Side-chain replacements in an antibody against an Arabidopsis DRBM domain

The target is the DRBM domain of Ribonuclease 3-like protein 2 from Arabidopsis thaliana.

Target sequence (residues unprefixed): EPIVTLDDLQKQPQPVSMLFKLCHKHKKRIDIKNWKDGNVSIAVIYLDDELLASGRAENKDIARLIAAKEALRKLSE

Starting antibody Fv (heavy chain H:, light chain L:, each numbered sequentially): VH: EVQLVQSGAEVKKPGSSVKVSCKASGYNFLIYLMHWVRQAPGQGLEWIGEIQVAKEKTKYNQKFKDRATLTVDKSTSTAYMELSSLRSEDTAVYYCARAFFMNFADRMDVWGQGTLVTVSS VL: DIQMTQSPSSVSASVGDRVTITCKASQSVSDLLAWYQQKPGKSPKLLIYKVGNLESGVPSRFSDSGSGTDFTLTISSLQPEDFATYFCQQDRRYPFTFGGGTKVEIK

All structures and binding changes here come from a model's predictions for each variant, not from measurement.

Trial 1. Does H:Asn28Ser + H:Tyr32Arg + H:Phe104Val, in CDR-H1 and CDR-H3, reduce the modelled hold on the target? The starting antibody cannot be placed reliably, so its contacts are unknown.

Prediction: Yes, the hold is reduced. Two aromatic rings are removed, but the variant's placement is also uncertain, so contacts offer no explanation. The start remains the current lead.

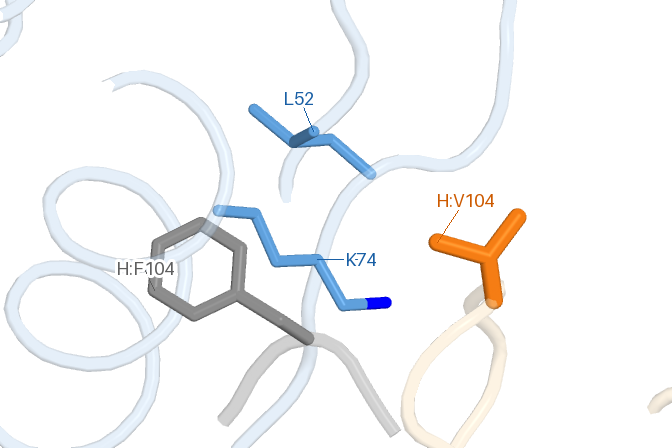
H:Phe104Val near target Leu52 and Lys74, with the old binder laid onto the new pose, the old side chain gray, the new one orange and target residues blue. Only one of the repeated predictions is pictured each time, with dashes for its possible hydrogen bonds; the text follows the consensus of the predictions, so the two can differ.

Trial 2. Does H:Asn28Phe + H:Phe100Ser + H:Phe104Glu, in the same loops, render the antibody less effective at binding?

Prediction: Yes, less effective. CDR-H3 trades two rings for polar groups, which may cost it hydrophobic surface, though there is no dependable pose to check.

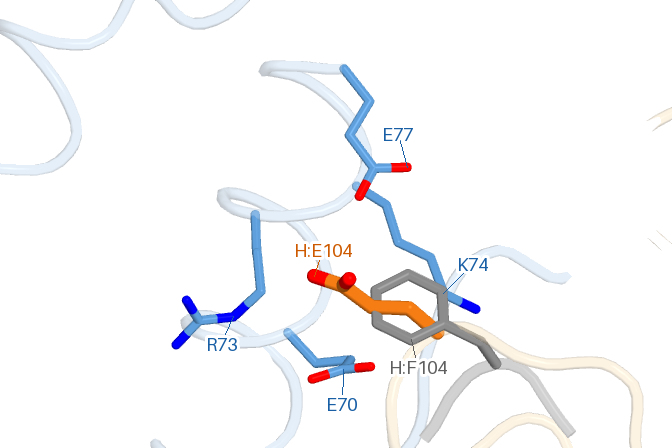
H:Phe104Glu with target Glu70, Arg73, Lys74 and Glu77.

Trial 3. What does H:Leu30Phe + H:Ile31Leu + H:Phe100Tyr, again in CDR-H1 and CDR-H3, do to binding?

Prediction: It impairs binding. These fairly conservative replacements leave the pose unsettled and the cause unclear.

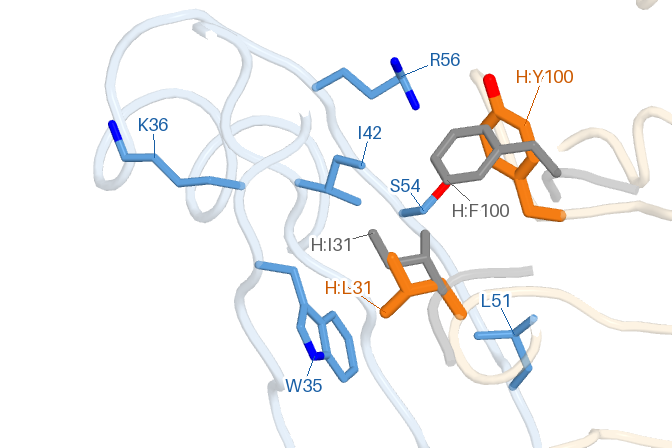
H:Phe100Tyr + H:Ile31Leu with target Trp35, Ile42, Ser54 and Arg56.

Trial 4. Does H:Ile31Tyr + H:Leu33Phe, both in CDR-H1, loosen the antibody's modelled hold?

Prediction: Yes, the hold loosens. Exchanging two aliphatic side chains for larger rings yields no trustworthy pose, and the start is still the current lead.

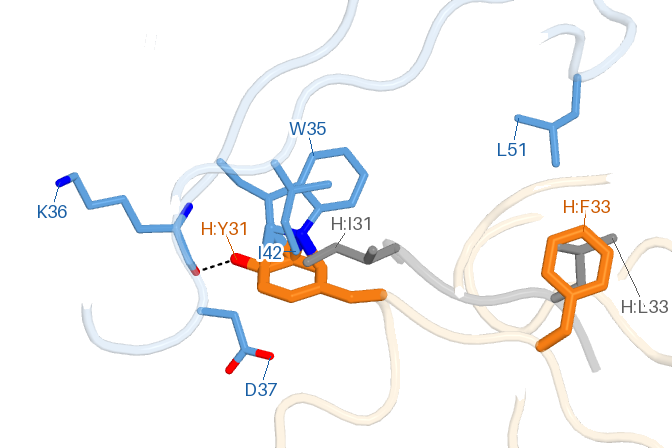
H:Ile31Tyr + H:Leu33Phe with target Trp35, Asp37, Ile42 and Leu51.

Trial 5. Does H:Ile31Pro alone, in CDR-H1, make the antibody a less effective binder?

Prediction: No, far more effective, and this becomes the current lead. The complex now has a confident arrangement, with H:Pro31 resting against Trp35 and Ile42 on the target's strands. Proline's compact ring suits these hydrophobic neighbours, and its restricted backbone may hold the loop in a shape that fits.

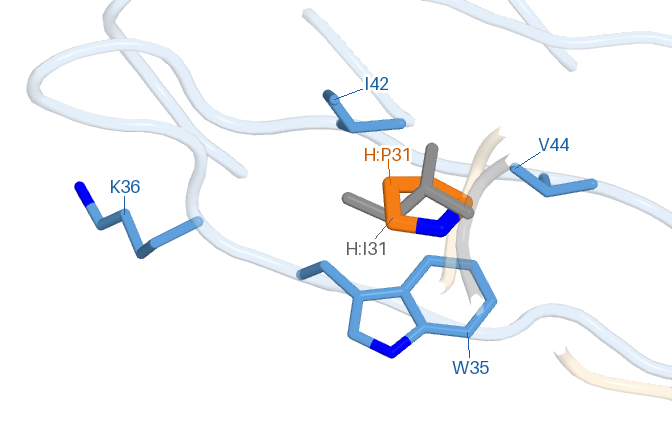
H:Ile31Pro with target Trp35, Lys36, Ile42 and Val44.

Trial 6. What does H:Lys55Ile + H:Phe101Tyr do to binding? In CDR-H2, H:Lys55 lies against target Tyr46 and forms salt bridges with Asp31 and Asp49, but sits near the like charge of Lys33. In CDR-H3, H:Phe101 covers target Leu51, Leu52 and Ala53, and its backbone hydrogen-bonds to Ser54.

Prediction: It enhances binding, and both replacements carry forward. H:Ile55 keeps the Tyr46 contact. H:Tyr101 keeps Leu51, Ala53 and the backbone bond, and adds a hydrogen bond to target Lys74. Nearby, H:Lys57 gains one to the backbone of Asp49. Relief from charge repulsion and the new bonds may outweigh the lost salt bridges, but this trial cannot separate the two replacements.

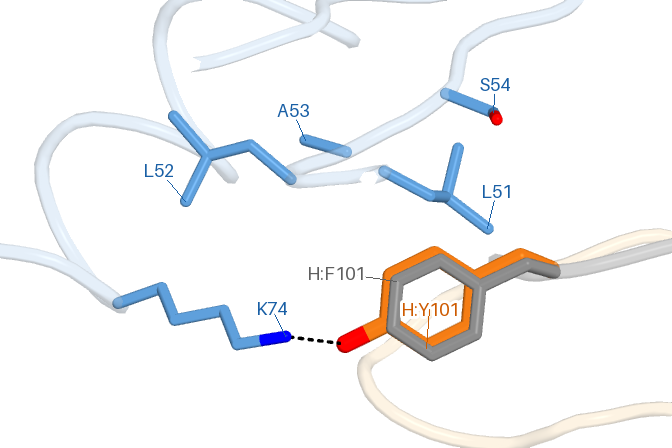
H:Phe101Tyr with target Leu51, Leu52, Ala53, Ser54 and Lys74.

Trial 7. Does H:Met34Ile + H:Gln52Val + H:Asp106Tyr reduce how well the antibody holds on? H:Gln52 in CDR-H2 only grazes target Tyr46 and Leu51, while H:Met34 in CDR-H1 and H:Asp106 in CDR-H3 make no lasting contact.

Prediction: No, the hold becomes firmer, and all three join the current lead. H:Val52 settles against Leu51, H:Tyr106 brushes it, and H:Ile34 stays off the target. H:Met102 gains contact with target Gly55, while H:Lys57 loses its bond to Asp49. More hydrophobic surroundings for Leu51 are a plausible reason, though the credit belongs to the set.

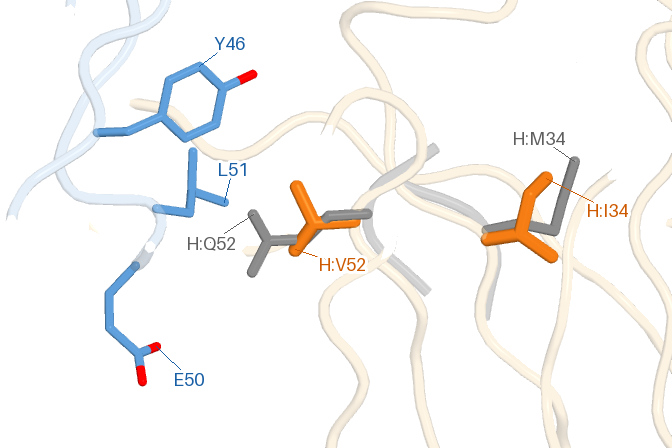
H:Gln52Val + H:Met34Ile with target Tyr46, Glu50 and Leu51.

Trial 8. Does H:Phe100Leu + H:Tyr106Pro render binding less effective? H:Phe100 lies against target Ile42, Ser54 and Arg56, and H:Tyr106 just reaches Leu51.

Prediction: Yes, less effective. H:Leu100 keeps the same neighbours, but H:Pro106 has no stable contact. H:Tyr32 loses its hydrogen bond to Arg56, although H:Met102 picks up Ser54. Leucine may fill the space less well than a flat ring, or proline may distort CDR-H3.

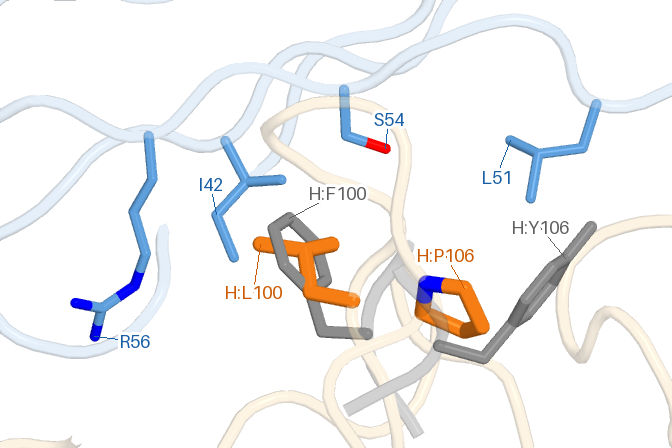
H:Phe100Leu + H:Tyr106Pro with target Ile42, Leu51, Ser54 and Arg56.

Trial 9. How does H:Asn28Arg + H:Pro31Lys + H:Phe104Asp affect binding? H:Asn28 touches target Trp35 and Asp37, hydrogen-bonds to the backbone of Lys36, and bonds through its own backbone to Asp37. H:Pro31 meets Trp35 and Ile42, and H:Phe104 leans on Arg73 and Lys74 in a target helix.

Prediction: It greatly impairs binding, and the antibody can no longer be placed with confidence. Three contacting residues become charged at once, probably disrupting both packing and loop shape. Any attraction between H:Asp104 and the basic helix residues fails to rescue the set.

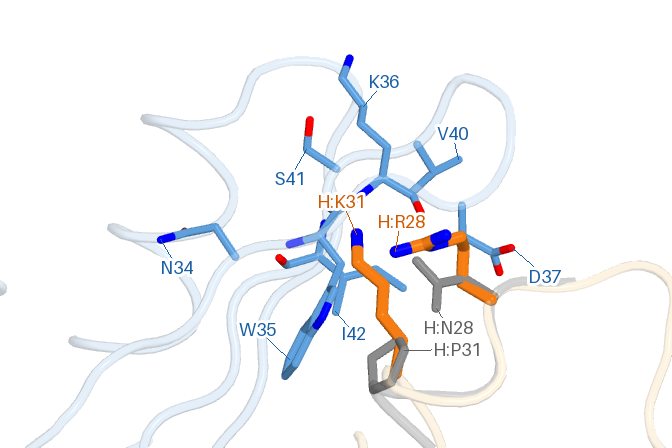
H:Pro31Lys + H:Asn28Arg, with the variant laid onto the earlier design's pose, near target Trp35, Lys36, Asp37 and Ile42.

Trial 10. Does H:Pro31Ile, restoring the starting residue beside target Trp35 and Ile42, weaken the modelled hold?

Prediction: Yes, the hold is much weaker. H:Ile31 touches both residues and H:Met102 gains Ser54, yet H:Asn28 loses both hydrogen bonds and its packing against Asp37. This suggests that proline matters largely by positioning the rest of CDR-H1.

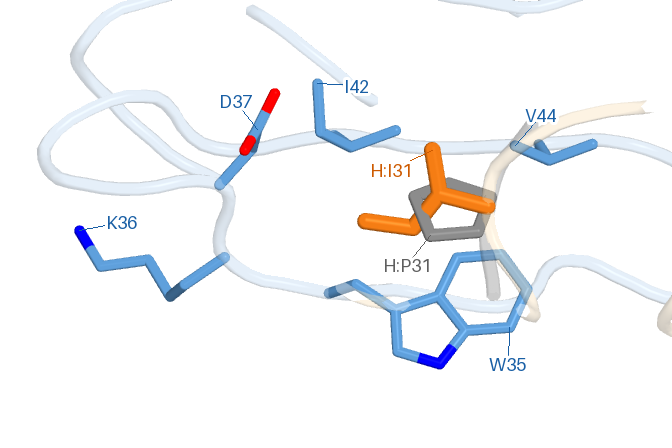
H:Pro31Ile with target Trp35, Lys36, Asp37 and Ile42.

Trial 11. Does H:Ile55Leu + H:Tyr106Val leave the antibody less effective at binding? H:Ile55 rests on target Tyr46, and H:Tyr106 skims Leu51.

Prediction: Yes, far less effective. H:Leu55 touches Tyr46 and Glu50, H:Lys57 also presses against Glu50, and H:Val106 has no regular partner. H:Val52 loses Leu51, and H:Arg98 comes near the like charge of target Arg56. The pair appears to shift the interface unfavorably, though either replacement could be responsible.

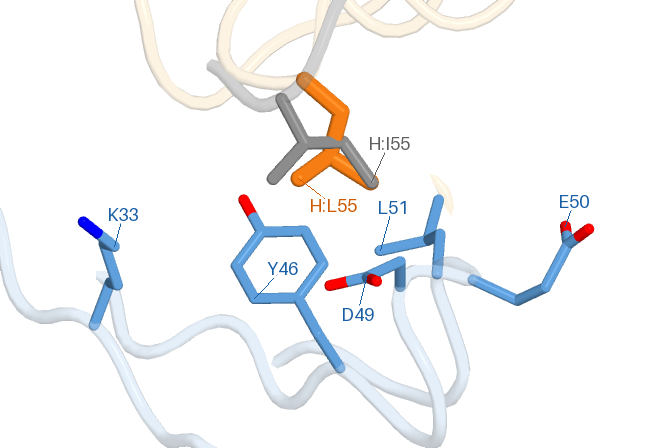
H:Ile55Leu with target Tyr46, Asp49, Glu50 and Leu51.

Trial 12. What does H:Tyr101Leu do to binding? In the current lead, H:Tyr101 spans target Leu51, Leu52 and Ala53 and hydrogen-bonds to Ser54 and Lys74.

Prediction: It leaves binding about unchanged, and tyrosine stays. H:Leu101 retains only Leu51 and the backbone bond to Ser54, while H:Met102 slips off Gly55 and Arg56. The two retained contacts may be the ones that matter most at this position.

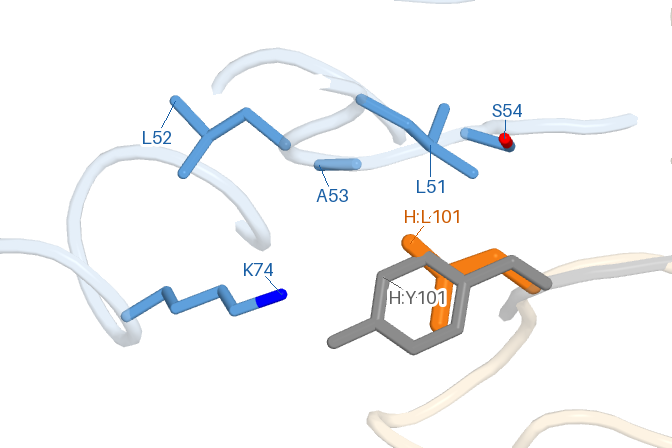
H:Tyr101Leu with target Leu51, Leu52, Ala53, Ser54 and Lys74.

Trial 13. Does H:Val52Ile + H:Ile55Tyr + H:Lys57Arg reduce the modelled hold? In CDR-H2, H:Val52 meets target Leu51, H:Ile55 meets Tyr46, and H:Lys57 forms a salt bridge with Glu50.

Prediction: Yes, the hold is greatly reduced. H:Ile52 keeps Leu51, and H:Tyr55 contacts target Lys33, Tyr46 and Asp49 and hydrogen-bonds to Asp31. H:Arg57 touches Glu50 without a salt bridge. Three larger side chains may crowd the loop, costing more than the added contacts return.

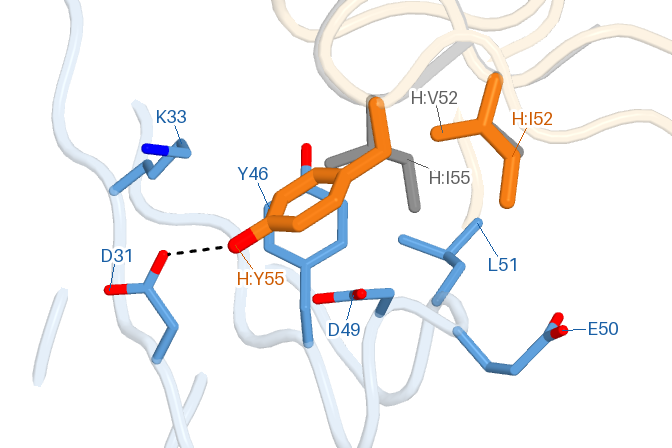
H:Ile55Tyr + H:Val52Ile with target Asp31, Lys33, Tyr46, Asp49 and Leu51.

Trial 14. Does H:Ile55Arg + H:Tyr101Val + H:Met102Val make binding less effective? H:Ile55 sits on target Tyr46, H:Tyr101 runs along Leu51 to Ser54 and reaches Lys74, and H:Met102 covers Gly55 and Arg56.

Prediction: Yes, less effective. H:Arg55 keeps Tyr46 and forms salt bridges with Asp31 and Asp49, and H:Lys57 adds packing against Glu50. However, H:Val101 keeps only Leu51, losing the backbone bond to Ser54, and H:Val102 falls out of contact. The losses along this target strand may outweigh the new charge pairs.

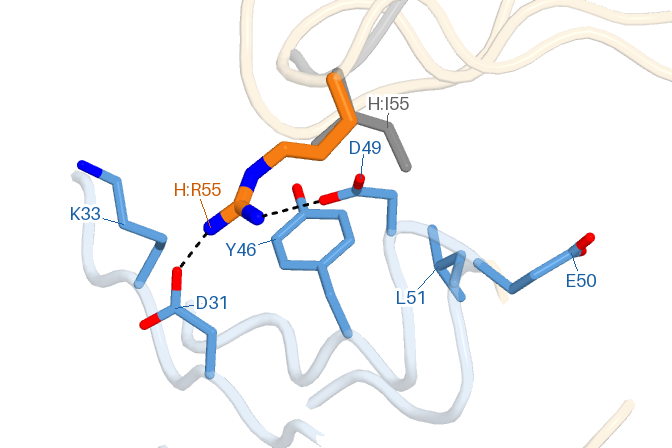
H:Ile55Arg with target Asp31, Lys33, Tyr46 and Asp49.

Trial 15. What does H:Lys57Arg alone, at the salt bridge with target Glu50, do to binding?

Prediction: It leaves binding essentially unchanged, and lysine stays. Arginine preserves the bridge, so either positive side chain seems adequate. The loss in trial 13 therefore probably involves the other two replacements or the combination.

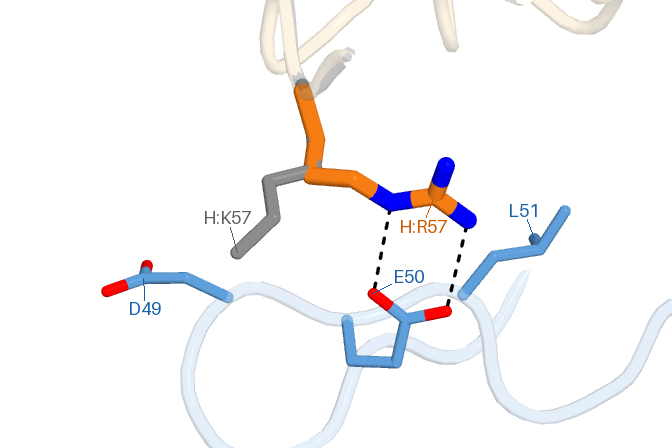
H:Lys57Arg with target Asp49, Glu50 and Leu51.

Trial 16. Does H:Leu30Met, where CDR-H1 lies against target Trp35, loosen the modelled hold?

Prediction: No, the hold is about the same, and leucine stays. Methionine meets the same ring, presumably offering a comparable nonpolar surface.

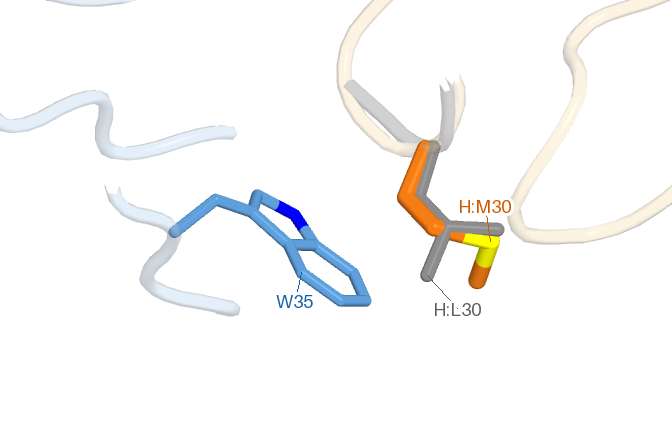
H:Leu30Met with target Trp35.

Trial 17. Does H:Tyr101Phe, removing the hydroxyl that bonds to target Lys74, render binding less effective?

Prediction: No, about equally effective, and the current lead stands. H:Phe101 keeps Leu51, Leu52, Ala53 and the backbone bond to Ser54. The Lys74 bond appears dispensable, which points to H:Lys55Ile as the likelier source of the gain in trial 6, although the surrounding sequence has since changed.

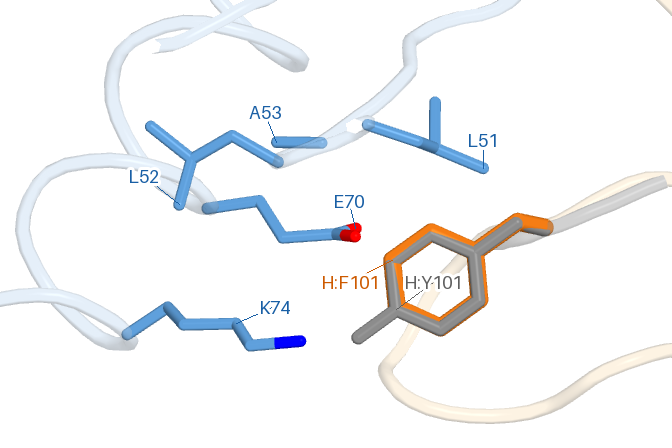
H:Tyr101Phe with target Leu51, Leu52, Ala53 and Lys74.

Trial 18. How does H:Pro31Leu + H:Met102Tyr affect binding? H:Pro31 rests on target Trp35 and Ile42, and H:Met102 on Gly55 and Arg56.

Prediction: It greatly impairs binding, leaving no reliable pose. Losing proline is a likely cause, given trial 10, but the bulkier H:Tyr102 may contribute.

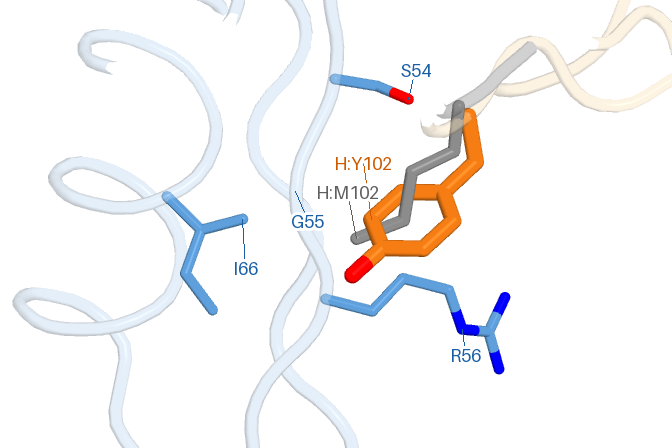
H:Met102Tyr with target Ser54, Gly55, Arg56 and Ile66.

The best design of the series comes from trial 7 and is predicted to bind far better than the start, with a confidently modelled interface. It carries H:Ile31Pro + H:Met34Ile + H:Gln52Val + H:Lys55Ile + H:Phe101Tyr + H:Asp106Tyr.

Final sequence: VH: EVQLVQSGAEVKKPGSSVKVSCKASGYNFLPYLIHWVRQAPGQGLEWIGEIVVAIEKTKYNQKFKDRATLTVDKSTSTAYMELSSLRSEDTAVYYCARAFYMNFAYRMDVWGQGTLVTVSS VL: DIQMTQSPSSVSASVGDRVTITCKASQSVSDLLAWYQQKPGKSPKLLIYKVGNLESGVPSRFSDSGSGTDFTLTISSLQPEDFATYFCQQDRRYPFTFGGGTKVEIK

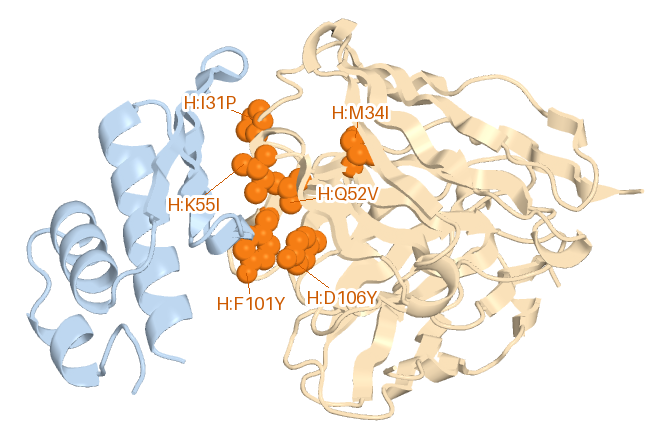
The final complex, with the target pale blue, the binder pale orange and side chains that differ from the start as orange spheres.

The predictions favor a largely hydrophobic fit of the three heavy-chain loops against the target's strands. The clearest preference is H:Pro31 against target Trp35 and Ile42, accompanied by hydrogen bonds from H:Asn28 and H:Tyr32 and by leucine or methionine at H:30. Target Leu51 and Tyr46 are met by the aliphatic H:Leu33, H:Val52 and H:Ile55, while Glu50 pairs with H:Lys59 and with lysine or arginine at H:57.

In CDR-H3, the favored design places H:Phe100 against target Ile42, Ser54 and Arg56, and H:Phe104 against Arg73 and Lys74, though neither is tested alone. Tyrosine, phenylalanine and leucine all serve at H:101, each touching Leu51 and keeping the backbone bond to Ser54.

Above all, the predictions argue against replacing H:Pro31. Less certainly, since the evidence comes from combined replacements, they disfavor enlarging several CDR-H2 side chains together, exchanging H:Ile55, or removing the aromatic rings at H:100, H:104 and H:106.